Nanobody design against a MoaD/ThiS family protein from Myxococcia

Target sequence: MCWQTWRTILKVKASFFGPIKRPWPEQSRQLEVGEGCTVEQLLSGLGYSPQDMRRVAVVRNGKRASLGTGLEEGDDLRFVLLAGGG

Starting nanobody, numbered sequentially along the chain: EVQLVESGGGLVQTGGSLRLSCTASGSTSDILLMGWYRQVPGTQYELVAGIFDDGDIRYEDSVKGRFTISRDNAKNTLYLQMNSLKPEDTGMYYCAGVSLRTLEFSWGQGTQVTVSS

A model of the two together, with the target as the first chain:
Amino acid sequence: MCWQTWRTILKVKASFFGPIKRPWPEQSRQLEVGEGCTVEQLLSGLGYSPQDMRRVAVVRNGKRASLGTGLEEGDDLRFVLLAGGG
Amino acid sequence: EVQLVESGGGLVQTGGSLRLSCTASGSTSDILLMGWYRQVPGTQYELVAGIFDDGDIRYEDSVKGRFTISRDNAKNTLYLQMNSLKPEDTGMYYCAGVSLRTLEFSWGQGTQVTVSS
């Protein structure tokens, strides 16, 4: 469970970019997630469906990353929202 | 800063074809995505097709099999071949580039595609 507090806690920064509505008004937010969480699990906890995830590109620490990428302490995650509902 | 200039739009009958071009100039290094967006009546902007820095290509579901995106790196030009056009494809088409470093979008001024019955 990515968002459970009983696991070792990692601090990551999540920022959202693109012409699509962000999950928050601010562009960036620091998040606390459990050890062993993937990018996909983080997005799922933010309310993104599998269909939504097909429309997101992920840049981790300056390099494009996959949804299956495991999160690490201090990760800088940048999400490019490529498309959305009309 | 990247500057983008689109061309190739126009009026075409259902079933016809158009080829859009987008020439990039300025600082073209470190681009995450080069692609085509469209605004159609009653919808938000959507990514029609894009080429990522690693060569990954994505298409919007409704254009798969009909549209082909390609790039000529020597000419800094992105192409969108649009075949089997439908009235639903009518809209303003924009070339866009996304910086890998800043994730800022650069947009062209757009080119109109109109598909008549």

All structures and binding effects described here are computed predictions, and none is measured.

Step 1. Binder Phe52 to Tyr is tried in CDR2; predicted binding holds about steady against the reference, the best design so far, here the starting nanobody. Either ring rests against target Ala57 and Arg64, so the hydroxyl appears tolerated. Elsewhere, binder Leu33 gains contact with target Leu82, while binder Arg58 loses its hydrogen bond to the backbone of target Arg54. The mutation is not kept.

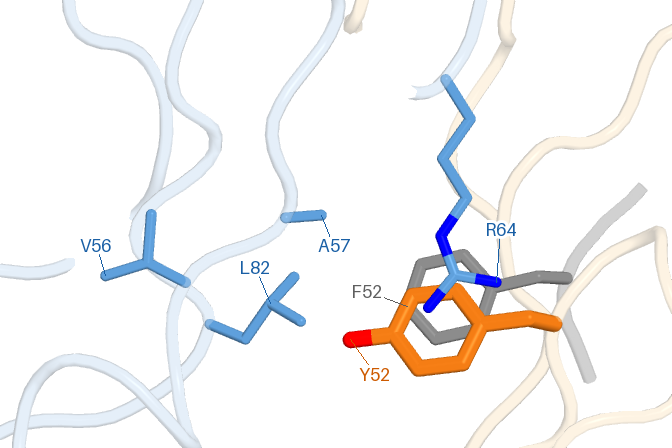
Phe52 to Tyr, with the old side chain gray, the new one orange, and target Val56, Ala57, Arg64 and Leu82 blue. These views use one predicted model apiece and draw its polar contacts as dashes; a bond that most other predictions lack is treated as absent in the text.

Step 2. Introduced into the reference, Phe52 to Val produces a predicted loss in binding. The variant cannot be placed reliably on the target, so its contacts are unknown. Valine is probably too short to cover target Ala57 and Arg64 as the ring does. Phe52 stays.

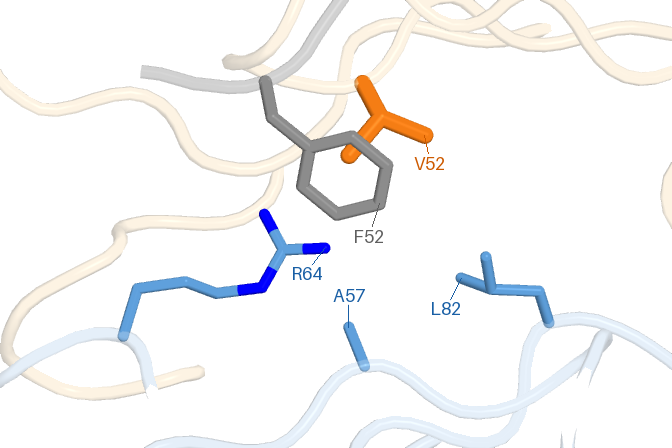
Phe52 to Val, beside target Ala57, Arg64 and Leu82.

Step 3. Under Arg101 to Leu, in CDR3, the interface is expected to become neither stronger nor weaker. Arginine hydrogen-bonds through its backbone to target Arg78, whereas leucine only grazes that residue. The arginine side chain seems to contribute little, and the reference is unchanged.

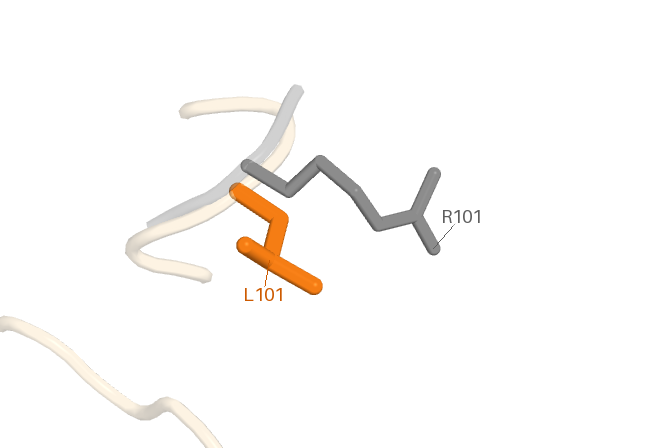
Arg101 to Leu, with no target residue near enough to draw.

Step 4. Arg58 to Trp, applied to CDR2, yields a binder modelled as roughly equivalent to the reference. Tryptophan retains the hydrogen bond to the backbone of target Arg54 and removes a positive charge near target Arg64. However, binder Lys64 now lies near the similarly charged target Arg54, which may offset any relief. Arg58 stays.

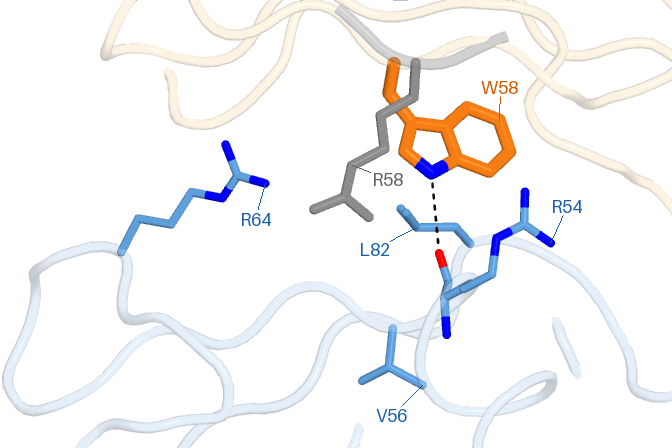
Arg58 to Trp, beside target Arg54, Val56, Arg64 and Leu82.

Step 5. The predicted affinity of the Val98 to Ile variant, set against the reference, comes out ahead. Valine at this CDR3 position has no consistent target contact, while isoleucine, one carbon larger, just reaches target Leu82. Extra hydrophobic bulk may fill space or support the loop, though so light a contact does not fully explain the gain. This variant becomes the reference.

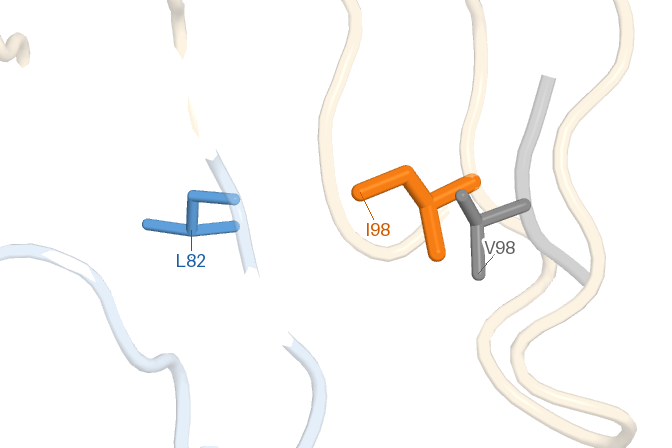
Val98 to Ile, beside target Leu82.

Step 6. Leu32 to Ala in CDR1 and Asp54 to Ile in CDR2 are tried together; modelled binding drops sharply. In the reference, Leu32 lies against target Val59 and Arg64, and Asp54 forms a salt bridge with that same arginine. The variant has no dependable bound arrangement. Lost packing, lost charge pairing or both could be responsible, and neither mutation is kept.

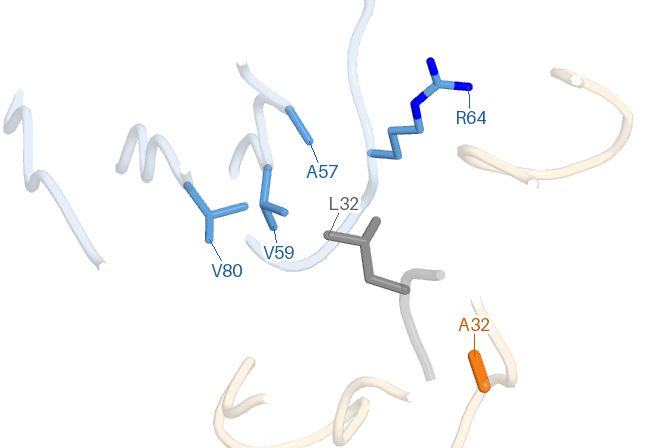
Leu32 to Ala, overlaid on the earlier design's pose, with target Ala57, Val59, Arg64 and Val80.

Step 7. Introduced alone into the reference, Asp54 to Leu produces a large loss in predicted binding. Leucine resembles aspartate in shape but cannot form the salt bridge to target Arg64, and no clear binding geometry emerges. This suggests that the negative charge matters, even with binder Asp56 available to pair with the same arginine. Asp54 stays.

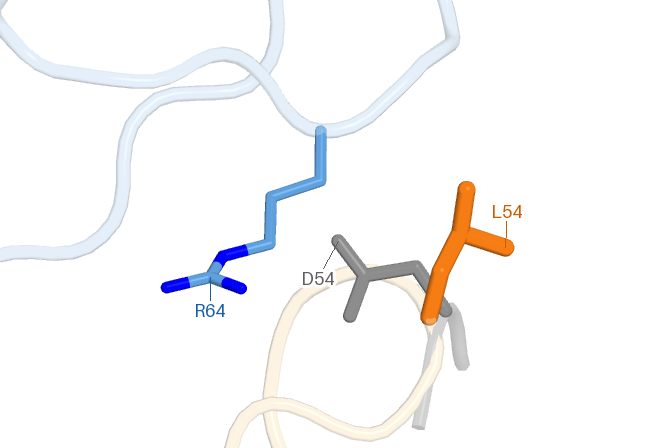
Asp54 to Leu, overlaid on the earlier design's pose, with target Arg64.

Step 8. Under Leu32 to Arg, the interface is expected to become much weaker. The variant's position on the target is uncertain. A positive charge probably suits neither of leucine's partners, since target Val59 is nonpolar and target Arg64 is itself positive. The mutation is dropped.

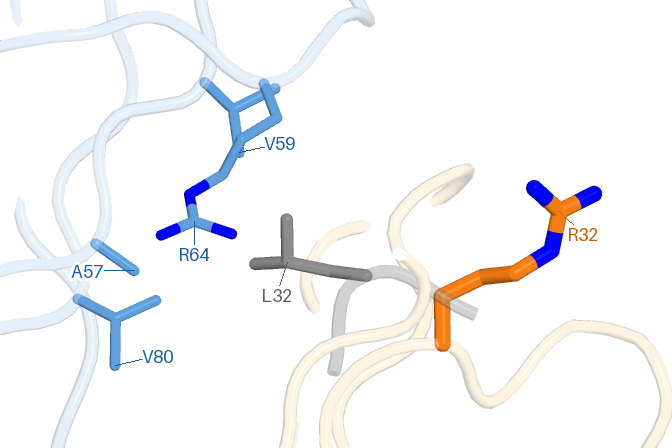
Leu32 to Arg, beside target Ala57, Val59, Arg64 and Val80.

Step 9. Leu100 to Glu, applied to CDR3, yields a far looser binder in the prediction. Leucine makes a hydrophobic contact with target Val59, while the glutamate variant gives no trustworthy complex. Moving a carboxylate out of water and onto a nonpolar surface is costly, which likely accounts for the loss. Leu100 stays.

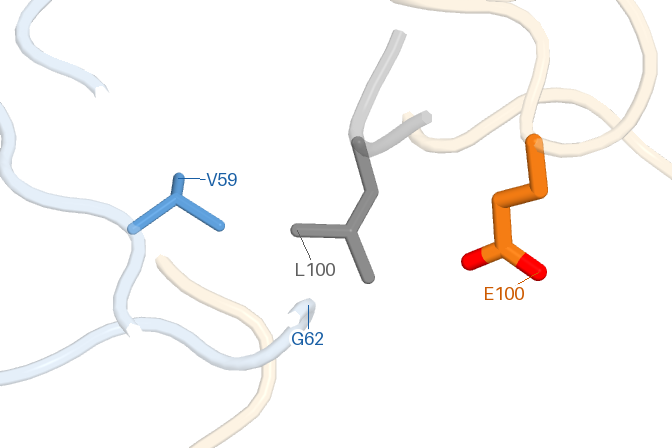
Leu100 to Glu, overlaid on the earlier design's pose, with target Val59 and Gly62.

Step 10. The computed affinity of the variant combining Phe52 to Trp and Arg58 to Tyr comes out far behind the reference. Beforehand, Phe52 contacts target Arg64 and Leu82, while Arg58 touches Leu82 and hydrogen-bonds to the backbone of target Arg54. The new contacts cannot be assigned. Two bulky rings may crowd this patch, but their effects are not separated here. Both mutations are dropped.

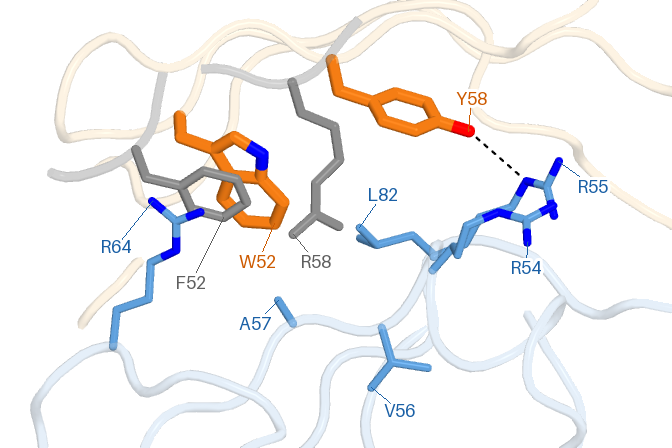
Phe52 to Trp and Arg58 to Tyr, with target Arg54, Arg55, Val56, Ala57, Arg64 and Leu82.

Step 11. Phe52 to Ile is tried with Arg58 to Phe; predicted binding falls steeply. No convincing placement results. Isoleucine lacks the flat face that meets target Arg64 and Leu82, and a phenylalanine side chain cannot hydrogen-bond to the backbone of target Arg54. Either change could contribute, and the reference stands.

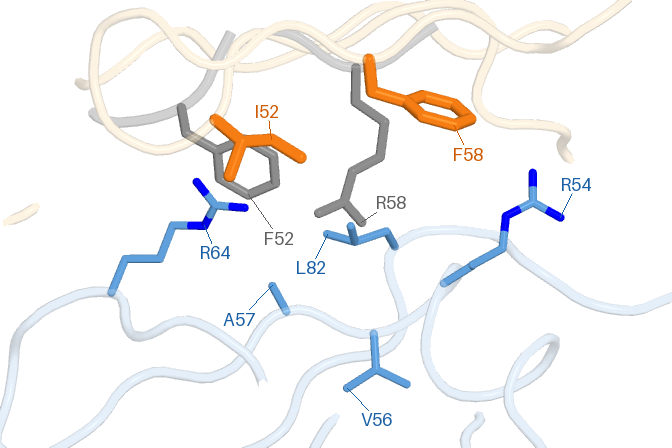
Phe52 to Ile and Arg58 to Phe, overlaid on the earlier design's pose, with target Arg54, Val56, Ala57, Arg64 and Leu82.

Step 12. Introduced into the reference, Leu32 to Tyr produces a large computed loss in binding. Leucine's fit against target Val59 and Arg64 gives way to an unresolved interface. Taken with the arginine variant and, less directly, the pair containing alanine, this suggests a site suited to a medium-sized aliphatic side chain. Leu32 stays.

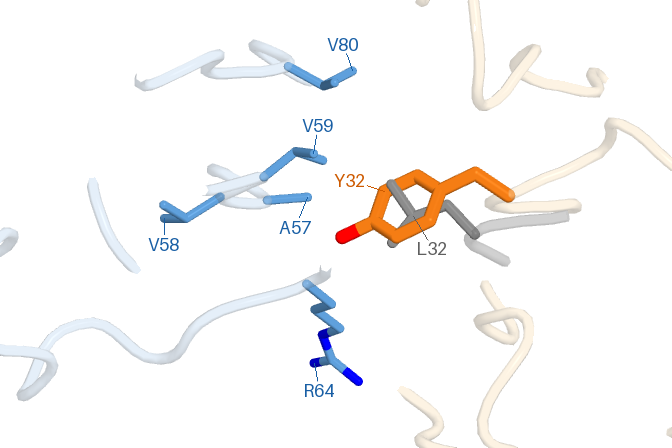
Leu32 to Tyr, beside target Ala57, Val58, Val59, Arg64 and Val80.

Step 13. Under Phe52 to Trp alone, the interface is predicted to become weaker. The bound geometry is doubtful, and the double ring may be too large for phenylalanine's place against target Arg64 and Leu82. The loss is smaller than in step 10, suggesting that Arg58 to Tyr adds to the penalty there. The mutation is not kept.

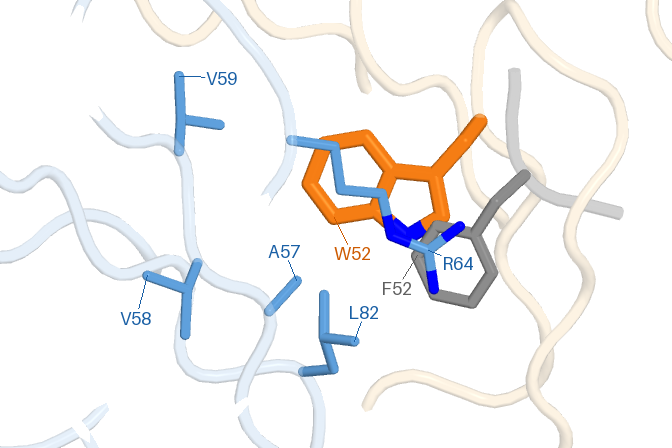
Phe52 to Trp, beside target Ala57, Val58, Val59, Arg64 and Leu82.

Step 14. Phe52 to Asp, applied to the reference, yields a binder modelled as much looser. An acid might in principle pair with target Arg64, but no well-defined complex appears. The position seems to need a ring covering that arginine and target Leu82 more than it needs another negative charge near binder Asp54 and Asp56. The reference stands.

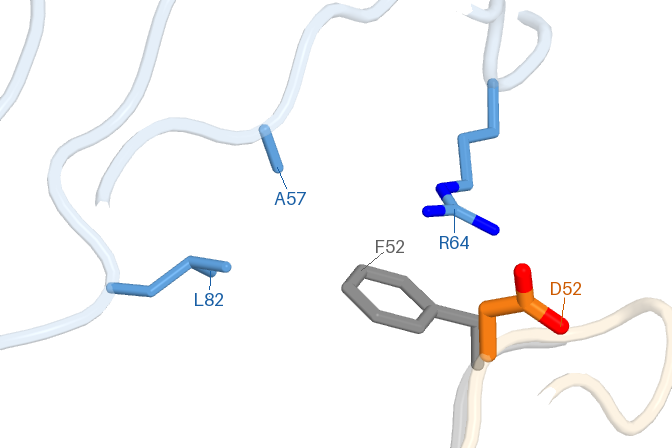
Phe52 to Asp, overlaid on the earlier design's pose, with target Ala57, Arg64 and Leu82.

Step 15. The predicted affinity of the variant with Phe52 to Tyr and Arg58 to Lys comes out ahead of the reference. Tyr52 keeps the contact with target Arg64 but not the one with Leu82. Lys58 preserves both the hydrogen bond to the backbone of target Arg54 and the contact with Leu82, without holding a positive charge close to Arg64. Binder Trp107 also gains contact with target Gly84. Reduced repulsion is a plausible explanation, since tyrosine alone is neutral in step 1, but that design lacks Ile98 and lysine is not tested alone. The pair is carried forward together.

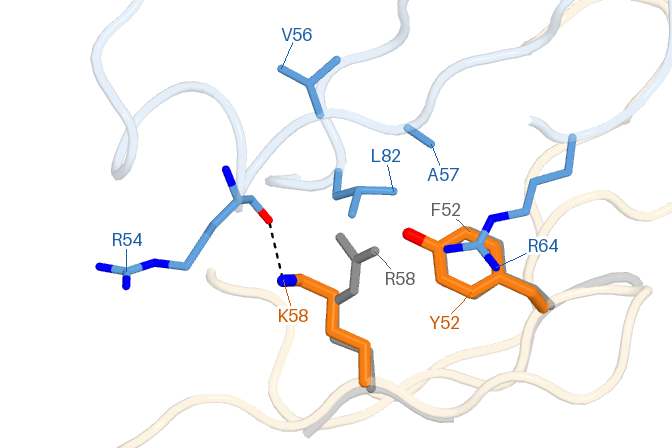
Phe52 to Tyr and Arg58 to Lys, with target Arg54, Val56, Ala57, Arg64 and Leu82.

Step 16. Leu33 to Phe is tried in CDR1; modelled binding rises. Leucine only brushes target Leu82, whereas the larger ring settles against it. Binder Leu47, in the framework, loses its own contact with Leu82, but the new hydrophobic packing apparently outweighs this. Phe33 joins the reference.

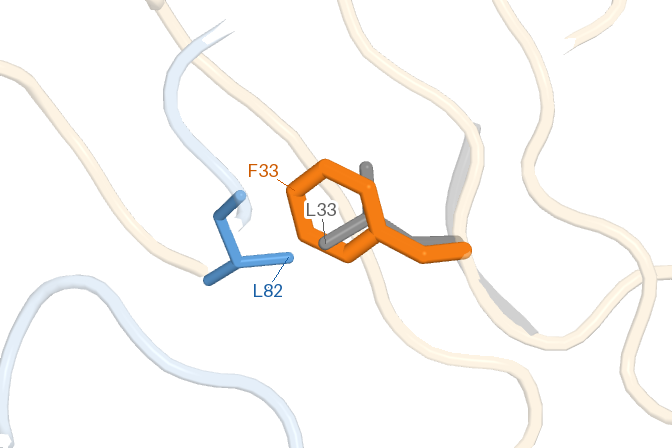
Leu33 to Phe, beside target Leu82.

Step 17. Introduced into the reference, Tyr52 to Arg produces a large loss in predicted binding. Tyrosine here lies against target Ala57, Arg64 and Leu82, while the arginine variant cannot be positioned with confidence. Removing the ring and bringing a like charge beside Arg64 probably both hurt. Tyr52 stays.

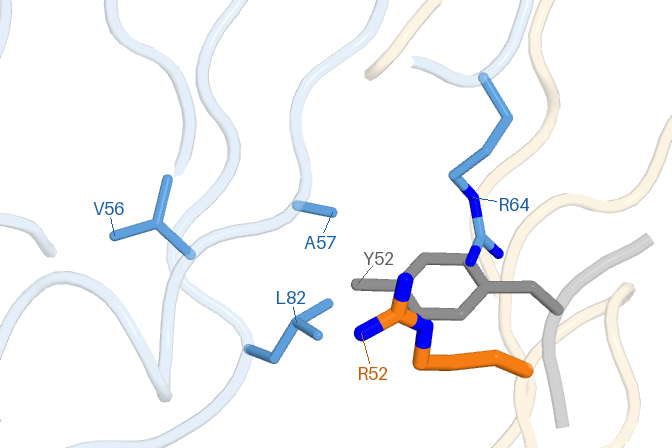
Tyr52 to Arg, beside target Val56, Ala57, Arg64 and Leu82.

The best design overall comes from step 16 and carries Leu33 to Phe, Phe52 to Tyr, Arg58 to Lys and Val98 to Ile. It is predicted to bind far better than the starting nanobody, with moderate confidence in the modelled interface.

Final sequence: EVQLVESGGGLVQTGGSLRLSCTASGSTSDILFMGWYRQVPGTQYELVAGIYDDGDIKYEDSVKGRFTISRDNAKNTLYLQMNSLKPEDTGMYYCAGISLRTLEFSWGQGTQVTVSS

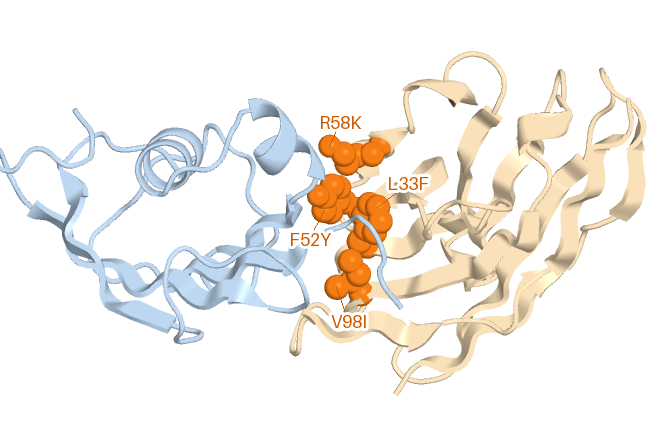
The whole final complex, with the target pale blue, the binder pale orange and the side chains that differ from the start as orange spheres.

The predictions favor a binder that surrounds target Arg64 and covers the nonpolar surface at target Val59 and Leu82. Around Arg64, this means the salt bridges from binder Asp54 and Asp56, a leucine at 32, and a single aromatic ring, Phe or Tyr, at 52. Binder Leu32 and Leu100 cover Val59. Near Leu82, somewhat larger hydrophobic residues are favored, Phe at 33 and Ile at 98. Lys58, alongside Tyr52, supplies a hydrogen bond to the target backbone while keeping its charge away from Arg64.

The modelled interface also includes binder Tyr37 against target Leu82 to Gly84, binder Trp107 against Gly84, and binder Leu103 against target Phe17, Arg78 and Val80, though none of these positions is mutated. Binder position 101 reaches Arg78 through its backbone and tolerates leucine. The predictions argue against a hydrophobic replacement for binder Asp54, a positive or bulky aromatic residue at 32, an acid at 100, and a small, oversized or charged side chain at 52.